Changing a nanobody against Down syndrome cell adhesion molecule-like

The starting design is a nanobody that lays its CDR3 along a strand of Down syndrome cell adhesion molecule-like, with CDR1 and CDR2 touching nearby surface. All structures here are computed, and every verdict on binding is a prediction from scoring the modeled interface, with nothing measured.

Target: PDGPPQEVHLEPISSQSIRVTWKAPKKHLQNGIIRGYQIGYREYSTGGNFQFNIISIDTTGDSEVYTLDNLHKFTQYGLVVQACNRAGTGPSSQEIITTTLEDVPSYPPENVQAIATSPESISISWSTLSKEALNGILQGFRVIYWANLMDG

Starting nanobody: QVQLVESGGGLVQAGGSLRLSCAASGRTSGLLITGWFRQAQGKEREFVATIFWFDGKTYYTNSVKGRFTISRDDATNTVYLQMNSLKPEDTAIYYCAAAFSITDDEYDQPSAYDYWGQGTQVTVSS

A model of the two together, with the target as the first chain:
């Protein structure tokens, strides 16, 4: 094909999956029967090479949908789509960006310390989570405390 | 499906301030970007400011840099536009817009956004 797939849209549907929808290239640019598509994806922040999933189709429909899964949680991805005919693979769509959904943090805060600052006050400190452990936008911390009764 | 509702518009004297709010409801998890556009009477809708949810990165049109600040509240799915040192040329309907994905480098194009609010009027008198 001499043209890219059209109307490429992404919708994150879980912390590790993205729904991809697109339409076939303009008919005059297909240059034969479209036999399938390639979806290229990469972690956008790294700027690395695309990884490609090959999709064969057996329908003549204009619109396609595919779920890209096994992705990293809360991670920004760039995707491209290419159409394929018997002669080969056509040009990529423009790179489109989305982010997989949030999930619970993988690890707790580190270096939790509590220091008595007066007979009636405690100062609590901790190290924040690494970016790889957050799986989402950090919204805060919850400190849970209770008193142990003194009998020894 | 995402619904966006703007608030905070009104009449203000030149040099004054307003804070616009854009509250998102419905399926809001996974939004990539939320921003503000404005349309003065007889003019095309123009980019004002936008914020990426992933890293909090912000972009502004040149005419509002230093005067407007976009911010977000993740807990309430709300984006704010703090407008300071307002000028009569800031008079417009302000629209909130959002998307789950955008084509690279098109954050300032209205066509890149999938969901739009109804708009809120901002009028700056001299």
């Amino acid at each position: 094909p001499d043209g890219p797939p059209q109307e490429v849209h992404l919708e994150p549907i879980s912390s590790q999956s993205i729904r991809v929808t697109w339409k076939a290239p303009k008919k005059h640019l297909q240059n034969g029967i479209i036999r399938g598509y390639q979806i290229g994806y990469r972690e956008y922040s790294t700027g690395g090479n695309f990884q490609f999933n090959i999709i064969s189709i057996d329908t003549t429909g204009d619109s396609e949908v595919y779920t890209l899964d096994n992705l990293h949680k809360f991670t920004q991805y760039g995707l491209v789509v290419q159409a394929c005919n018997r002669a080969g693979t056509g040009p990529s769509s423009q790179e489109i960006i989305t982010t997989t959904l949030e999930d619970v943090p993988s690890y707790p805060p580190e270096n939790v310390q509590a220091i008595a600052t007066s007979p009636e006050s405690i100062s609590i400190s901790w190290s924040t989570l690494s970016k790889e452990a957050l799986n989402g936008i950090l919204q805060g911390f919850r400190v849970i405390y209770w008193a142990n009764l003194m009998d020894g | 499906q995402v619904q966006l509702v703007e608030s905070g518009g009104g009449l203000v004297q030149a040099g004054g301030s307003l804070r616009l709010s854009c509250a998102a409801s419905g399926r809001t998890s996974g939004l990539l970007i939320t921003g503000w556009f404005r349309q003065a009477q007889g003019k095309e809708r123009e980019f004002v400011a936008t914020i990426f949810w992933f890293d909090g990165k912000t972009y502004y049109t040149n005419s509002v840099k230093g005067r407007f600040t976009i911010s977000r509240d993740d807990a309430t799915n709300t984006v704010y536009l703090q407008m300071n040192s307002l000028k009569p040329e800031d008079t417009a309907i302000y629209y909130c817009a959002a998307a789950f994905s955008i084509t690279d480098d098109e954050y300032d194009q209205p066509s890149a956004y999938d969901y739009w609010g109804q708009g809120t009027q901002v009028t700056v008198s001299s």

Numbering is sequential along each chain, without an antibody scheme. The nanobody's Phe100, Ile102 and Asp104 hydrogen-bond through the backbone to the target's Thr98, Ile97 and Glu95, respectively. Its Arg27 and Leu32 in CDR1 and Phe54 in CDR2 add flanking contacts, and framework Asp74 rests on target Ile137. Each step changes the parent, meaning the best design so far.

Step 1 is F100S/I102R. Besides their backbone bonds, the old residues offer one contact, Phe100 against target Pro12. Predicted affinity is much lower, and no reliable pose emerges. Losing the ring or placing a charge on the paired strand could each be responsible.

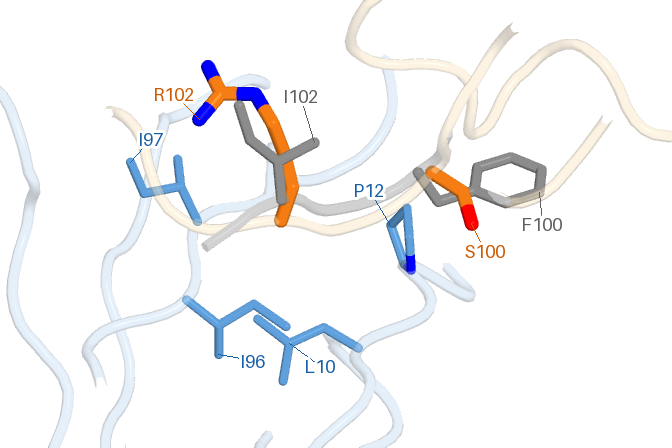
F100S/I102R overlaid on the parent's pose, with old side chains gray, new ones orange, and target Leu10, Pro12, Ile96 and Ile97 blue. Dashes in these pictures mark polar contacts in a single prediction; the discussion ignores those that don't recur across predictions.

Step 2, T103V/E106H, changes two CDR3 residues: Thr103 rests on target Gln94, and Glu106 grazes it. The predicted effect is positive, so this becomes the parent. Both new residues touch Gln94 as before, but the nanobody's Asp104 no longer sits close to the like charge of target Glu95. Less repulsion may explain the gain, though neither change is tested alone.

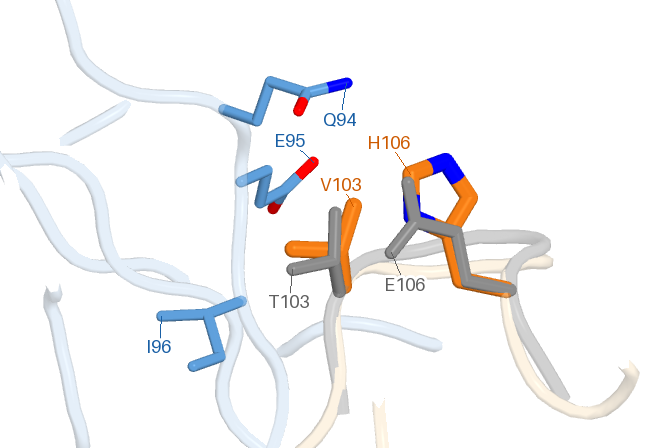
T103V/E106H beside target Gln94, Glu95 and Ile96.

Step 3 tries G30S/F100P. Gly30 brushes target Pro12 and Leu101, while Phe100 in this parent covers target Glu11 and Pro12. The pair is expected to hurt. Ser30 picks up Pro12, but Pro100 keeps only the backbone bond to target Thr98, and the nanobody's Asp104 again approaches target Glu95. Serine probably cannot make up for the lost aromatic surface.

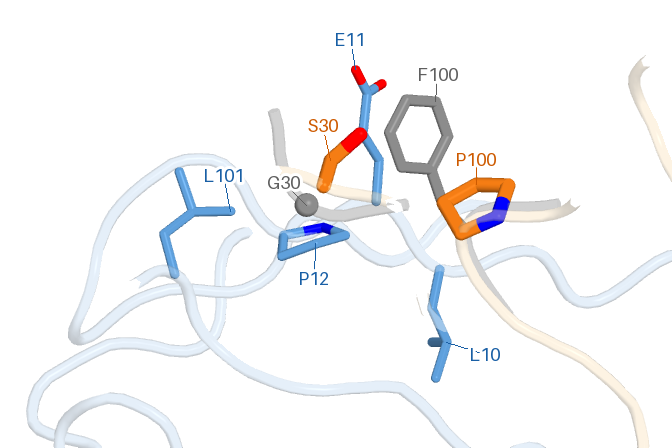
G30S/F100P with target Leu10, Glu11, Pro12 and Leu101.

In step 4, L32R/S101T, the old Leu32 lies against target Ile97 and Thr98. Ser101 hydrogen-bonds to the backbone of target Leu10 and nestles against Leu10 and Ile96. The variant is far inferior by the score and cannot be placed with confidence. Arginine may suit the largely nonpolar contact poorly, or threonine's extra methyl may crowd the serine site.

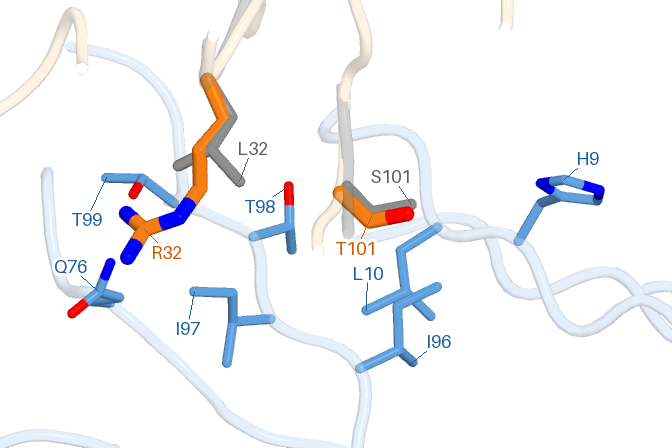
L32R/S101T overlaid on the parent's pose, near target Leu10, Ile96, Ile97 and Thr98.

Step 5 makes F100W/V103A, where Phe100 covers target Glu11 and Pro12 and Val103 meets target Gln94. Predicted affinity is lower. The new residues keep those partners, and the nanobody's Asp105 and His106 gain hydrogen bonds to Gln94. However, Ser101 loses its packing on target Ile96, as does Ile102 on target Ile97. The loop seems to fit the strand less snugly, which the new bonds do not offset.

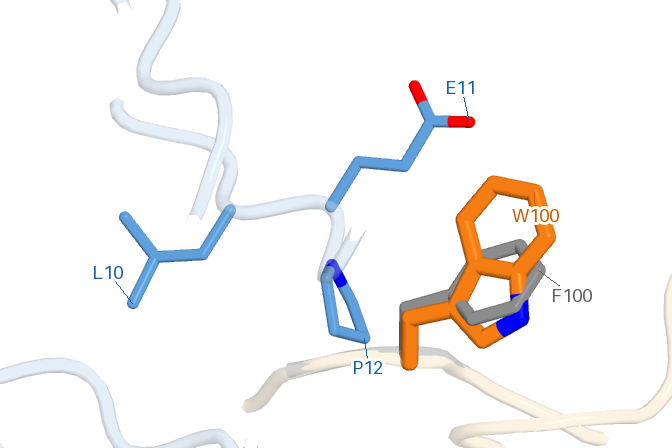
F100W next to target Leu10, Glu11 and Pro12.

Step 6 is L32M/V103I, replacing the leucine on target Ile97 and Thr98 and the valine on target Gln94. This is predicted to be neutral, and the parent stays. Met32 keeps both contacts, and Ile103 adds target Ile96. These similar hydrophobic side chains appear tolerated, but an extra contact need not bring a gain.

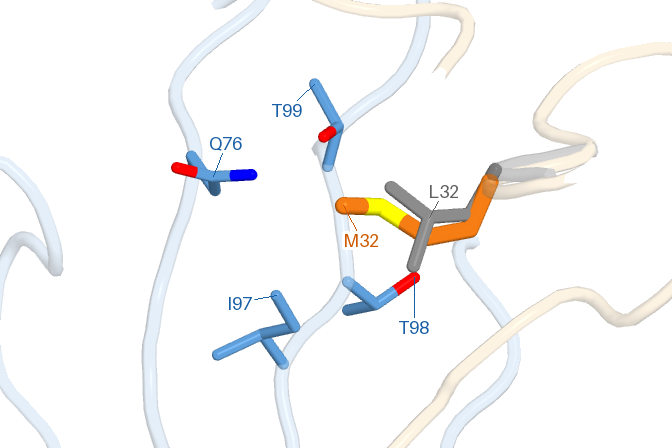
L32M with target Gln76, Ile97, Thr98 and Thr99.

Step 7 brings R27Y/H106F. Arg27 forms a salt bridge with target Glu11, packs against it and hydrogen-bonds to the backbone of target Pro12; His106 only skims target Gln94. The predicted effect is strongly negative, with no dependable pose. Tyrosine cannot supply the positive charge, which makes it the likelier cause, although Phe106 may contribute.

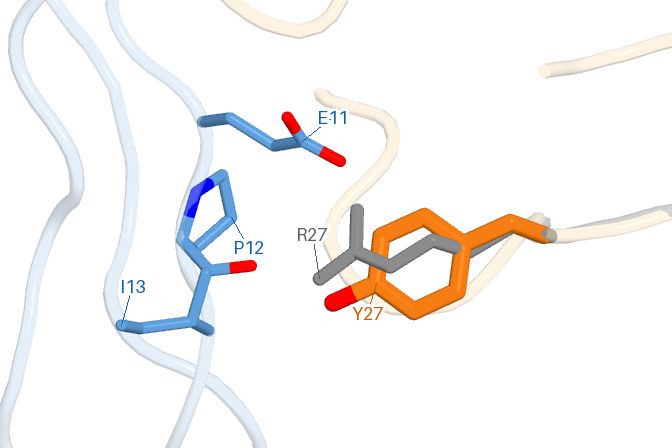
R27Y overlaid on the parent's pose, by target Glu11, Pro12 and Ile13.

Step 8, S101Y/I102W, replaces the serine tucked against target Leu10 and Ile96 and the isoleucine paired with target Ile97. These changes are predicted to be severely deleterious, and the model finds no convincing placement. Two large rings probably cannot fit where the backbones run so close.

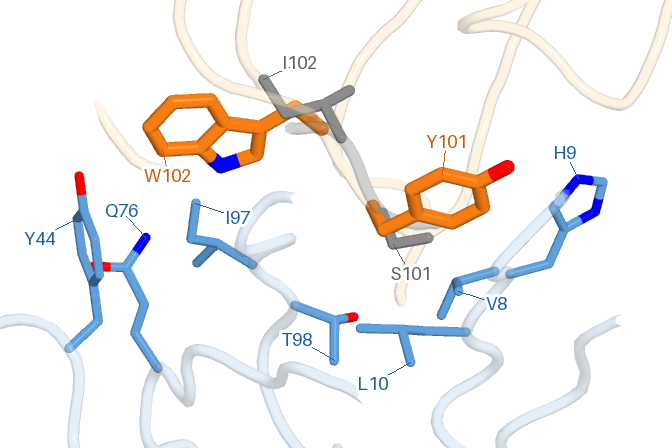
S101Y/I102W among target His9, Leu10, Tyr44, Ile97 and Thr98.

Step 9 tests F54L/H106S. Phe54 lies on target Phe74 and Thr99, and His106 has its light touch on target Gln94. The result is inferior by the score. Leu54 keeps only Phe74, and Ser106 has no lasting contact. Elsewhere, Arg27 stops packing on target Glu11, Ser101 trades packing on target Leu10 and Ile96 for Thr98, and Asp104 nears target Glu95. The loss may therefore reflect a shift across the interface.

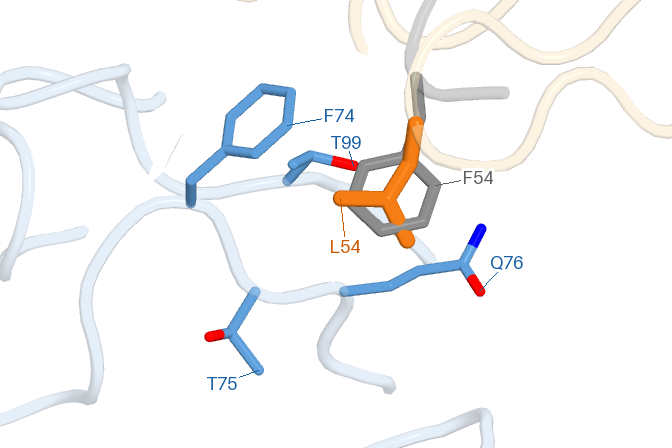
F54L with target Phe74, Thr75, Gln76 and Thr99.

Step 10 is S29Q/D114R, at two peripheral positions: Ser29 just reaches target Leu101, and Asp114 just reaches target His9. Predicted affinity is higher, and both changes are carried forward. The longer Gln29 settles against Leu101, while Arg114 still only brushes His9. The added packing may help, as may swapping a negative charge for a positive one near target Glu11, but the two cannot be separated.

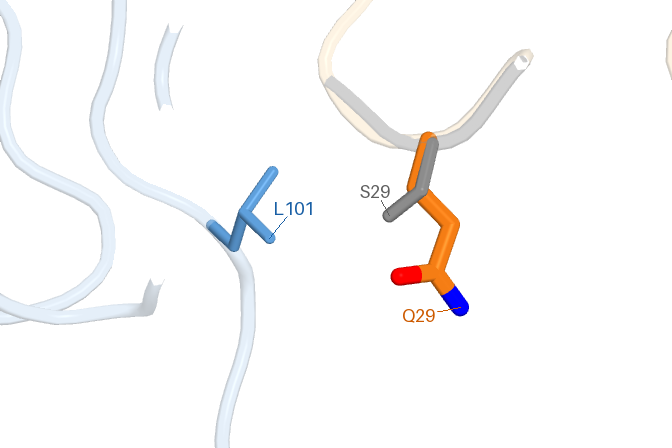
S29Q beside target Leu101.

Step 11 tries V103L/R114N. In this parent Val103 lightly touches target Gln94, Glu95 and Ile96, and Arg114 grazes target His9. The pair is expected to hurt badly. Leu103 packs against Gln94 and Ile96, while Asn114 loses steady contact. The nanobody's His106 gains a hydrogen bond to Gln94, and Asp104 gains a backbone bond to Glu95 but faces its charge. Phe100 also leaves target Glu11. Repulsion and lost packing may contribute, though the contacts hardly explain so large a drop.

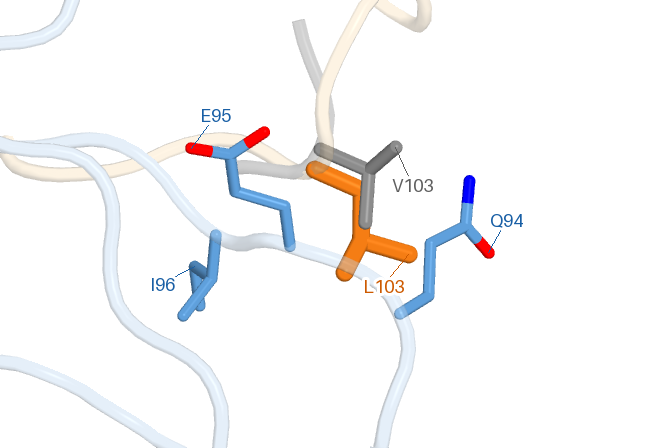
V103L with target Gln94, Glu95 and Ile96.

Step 12 makes R27Y/I102L, at the arginine bridging to target Glu11 and the isoleucine whose backbone pairs with target Ile97. Predicted affinity is far lower, and the pose is unresolved. Both variants carrying Tyr27 behave this way, which points toward that change. Still, leucine favors a strand less than isoleucine does and could share the blame.

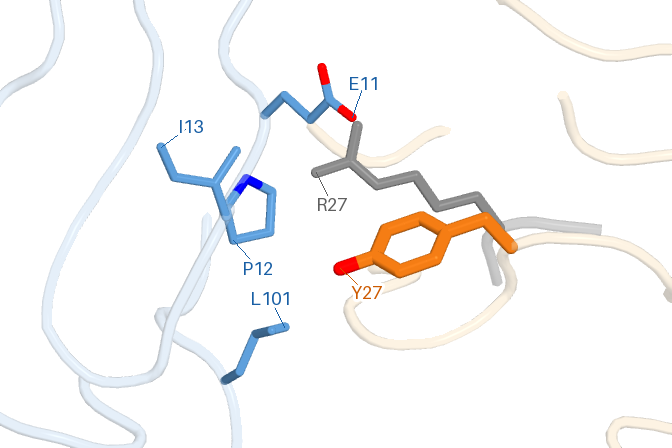
R27Y near target Glu11, Pro12, Ile13 and Leu101.

Step 13 is F54D/D104V. Phe54 rests on target Phe74 and Thr99, while Asp104 hydrogen-bonds to target Tyr44 and packs against Tyr44 and Ile97. This is predicted to be beneficial and becomes the parent. Asp54 keeps both contacts and adds hydrogen bonds to target Gln76 and Thr99, which the leucine tried earlier could not offer. Val104 gives up the Tyr44 hydrogen bond but packs on Tyr44 and Glu95 and pairs with the Glu95 backbone. Leu32 loses target Thr98. The new polar bonds and the removal of an acid beside Glu95 are both plausible reasons for the gain.

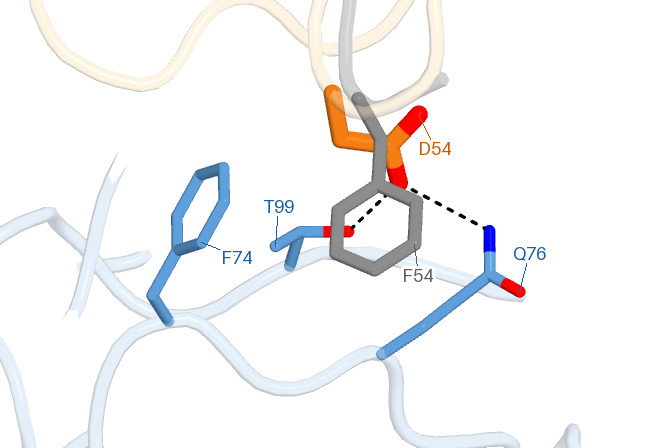
F54D with target Phe74, Gln76 and Thr99.

Step 14, L32V/S101V, changes the leucine on target Ile97 and the serine bonded to the backbone of target Leu10. The predicted effect is sharply negative, and no trustworthy pose results. Valine has no hydroxyl, and like threonine and tyrosine it is bulkier than serine. That suggests a tight site at 101, although a second change accompanies each of these replacements.

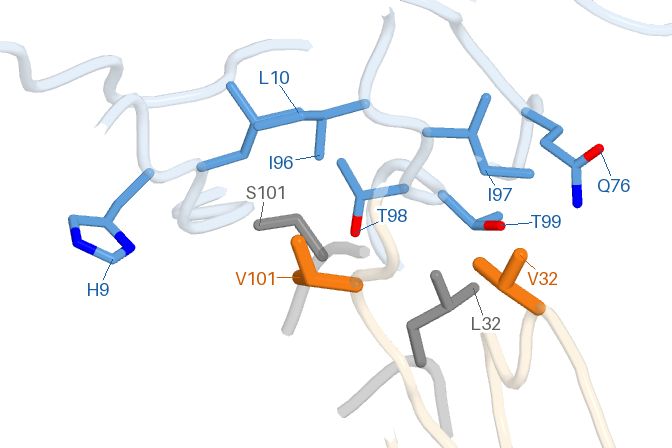
L32V/S101V around target Leu10, Ile96, Ile97 and Thr98.

Step 15 tries R27A/V104L. Arg27 holds the salt bridge to target Glu11, and Val104 contacts target Tyr44 and Glu95. The variant is inferior by the score. Ala27 makes no stable contact, and Leu104 packs on target Tyr44 and Ile97 but loses the backbone bond to Glu95. Val103 gains target Ile96, apparently too little to compensate. A pose survives without the salt bridge, so lost charge alone may not explain the Tyr27 results.

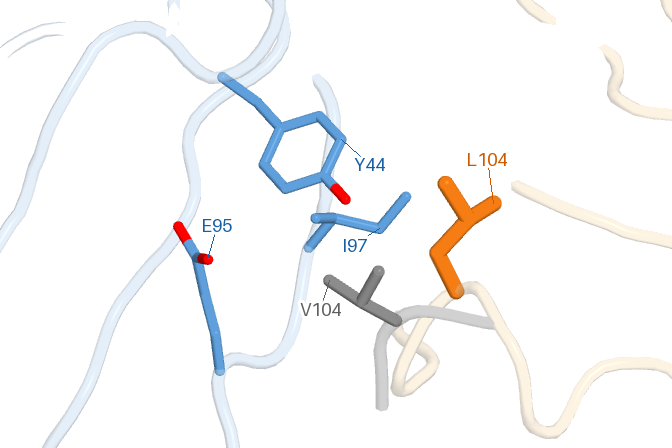
V104L with target Tyr44, Glu95 and Ile97.

The best design comes from step 13 and carries S29Q/F54D/T103V/D104V/E106H/D114R. Its predicted affinity is much higher than the starting design's, and its interface is modeled with confidence.

Best design: QVQLVESGGGLVQAGGSLRLSCAASGRTQGLLITGWFRQAQGKEREFVATIFWDDGKTYYTNSVKGRFTISRDDATNTVYLQMNSLKPEDTAIYYCAAAFSIVVDHYDQPSAYRYWGQGTQVTVSS

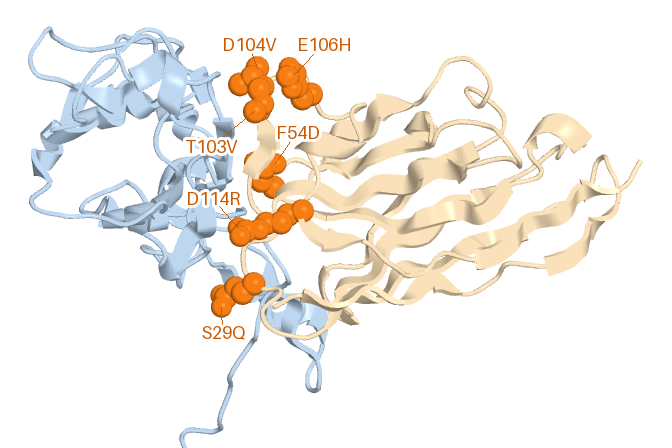
The whole final complex, with the target pale blue, the nanobody pale orange, and side chains that differ from the start as orange spheres.

Bearing in mind that all changes come in pairs, the predictions favor a CDR3 that pairs closely with the target from Glu95 to Thr98. On the nanobody, that means phenylalanine at 100 over target Glu11 and Pro12, a small serine at 101 bonding to the target Leu10 backbone, and branched, strand-friendly residues after it: Ile102, valine or isoleucine at 103, and Val104.

Around that core, the predictions favor Arg27 opposite target Glu11, Gln29 against target Leu101, leucine or methionine at 32 on target Ile97, and Asp54 accepting hydrogen bonds from target Gln76 and Thr99. His106 and Arg114, which ends up against target His9, belong to improved pairs, but their own roles are less clear. The models argue against extra bulk at 101 and 102, replacing Phe100 or Arg27, and leaving an acidic side chain close to target Glu95.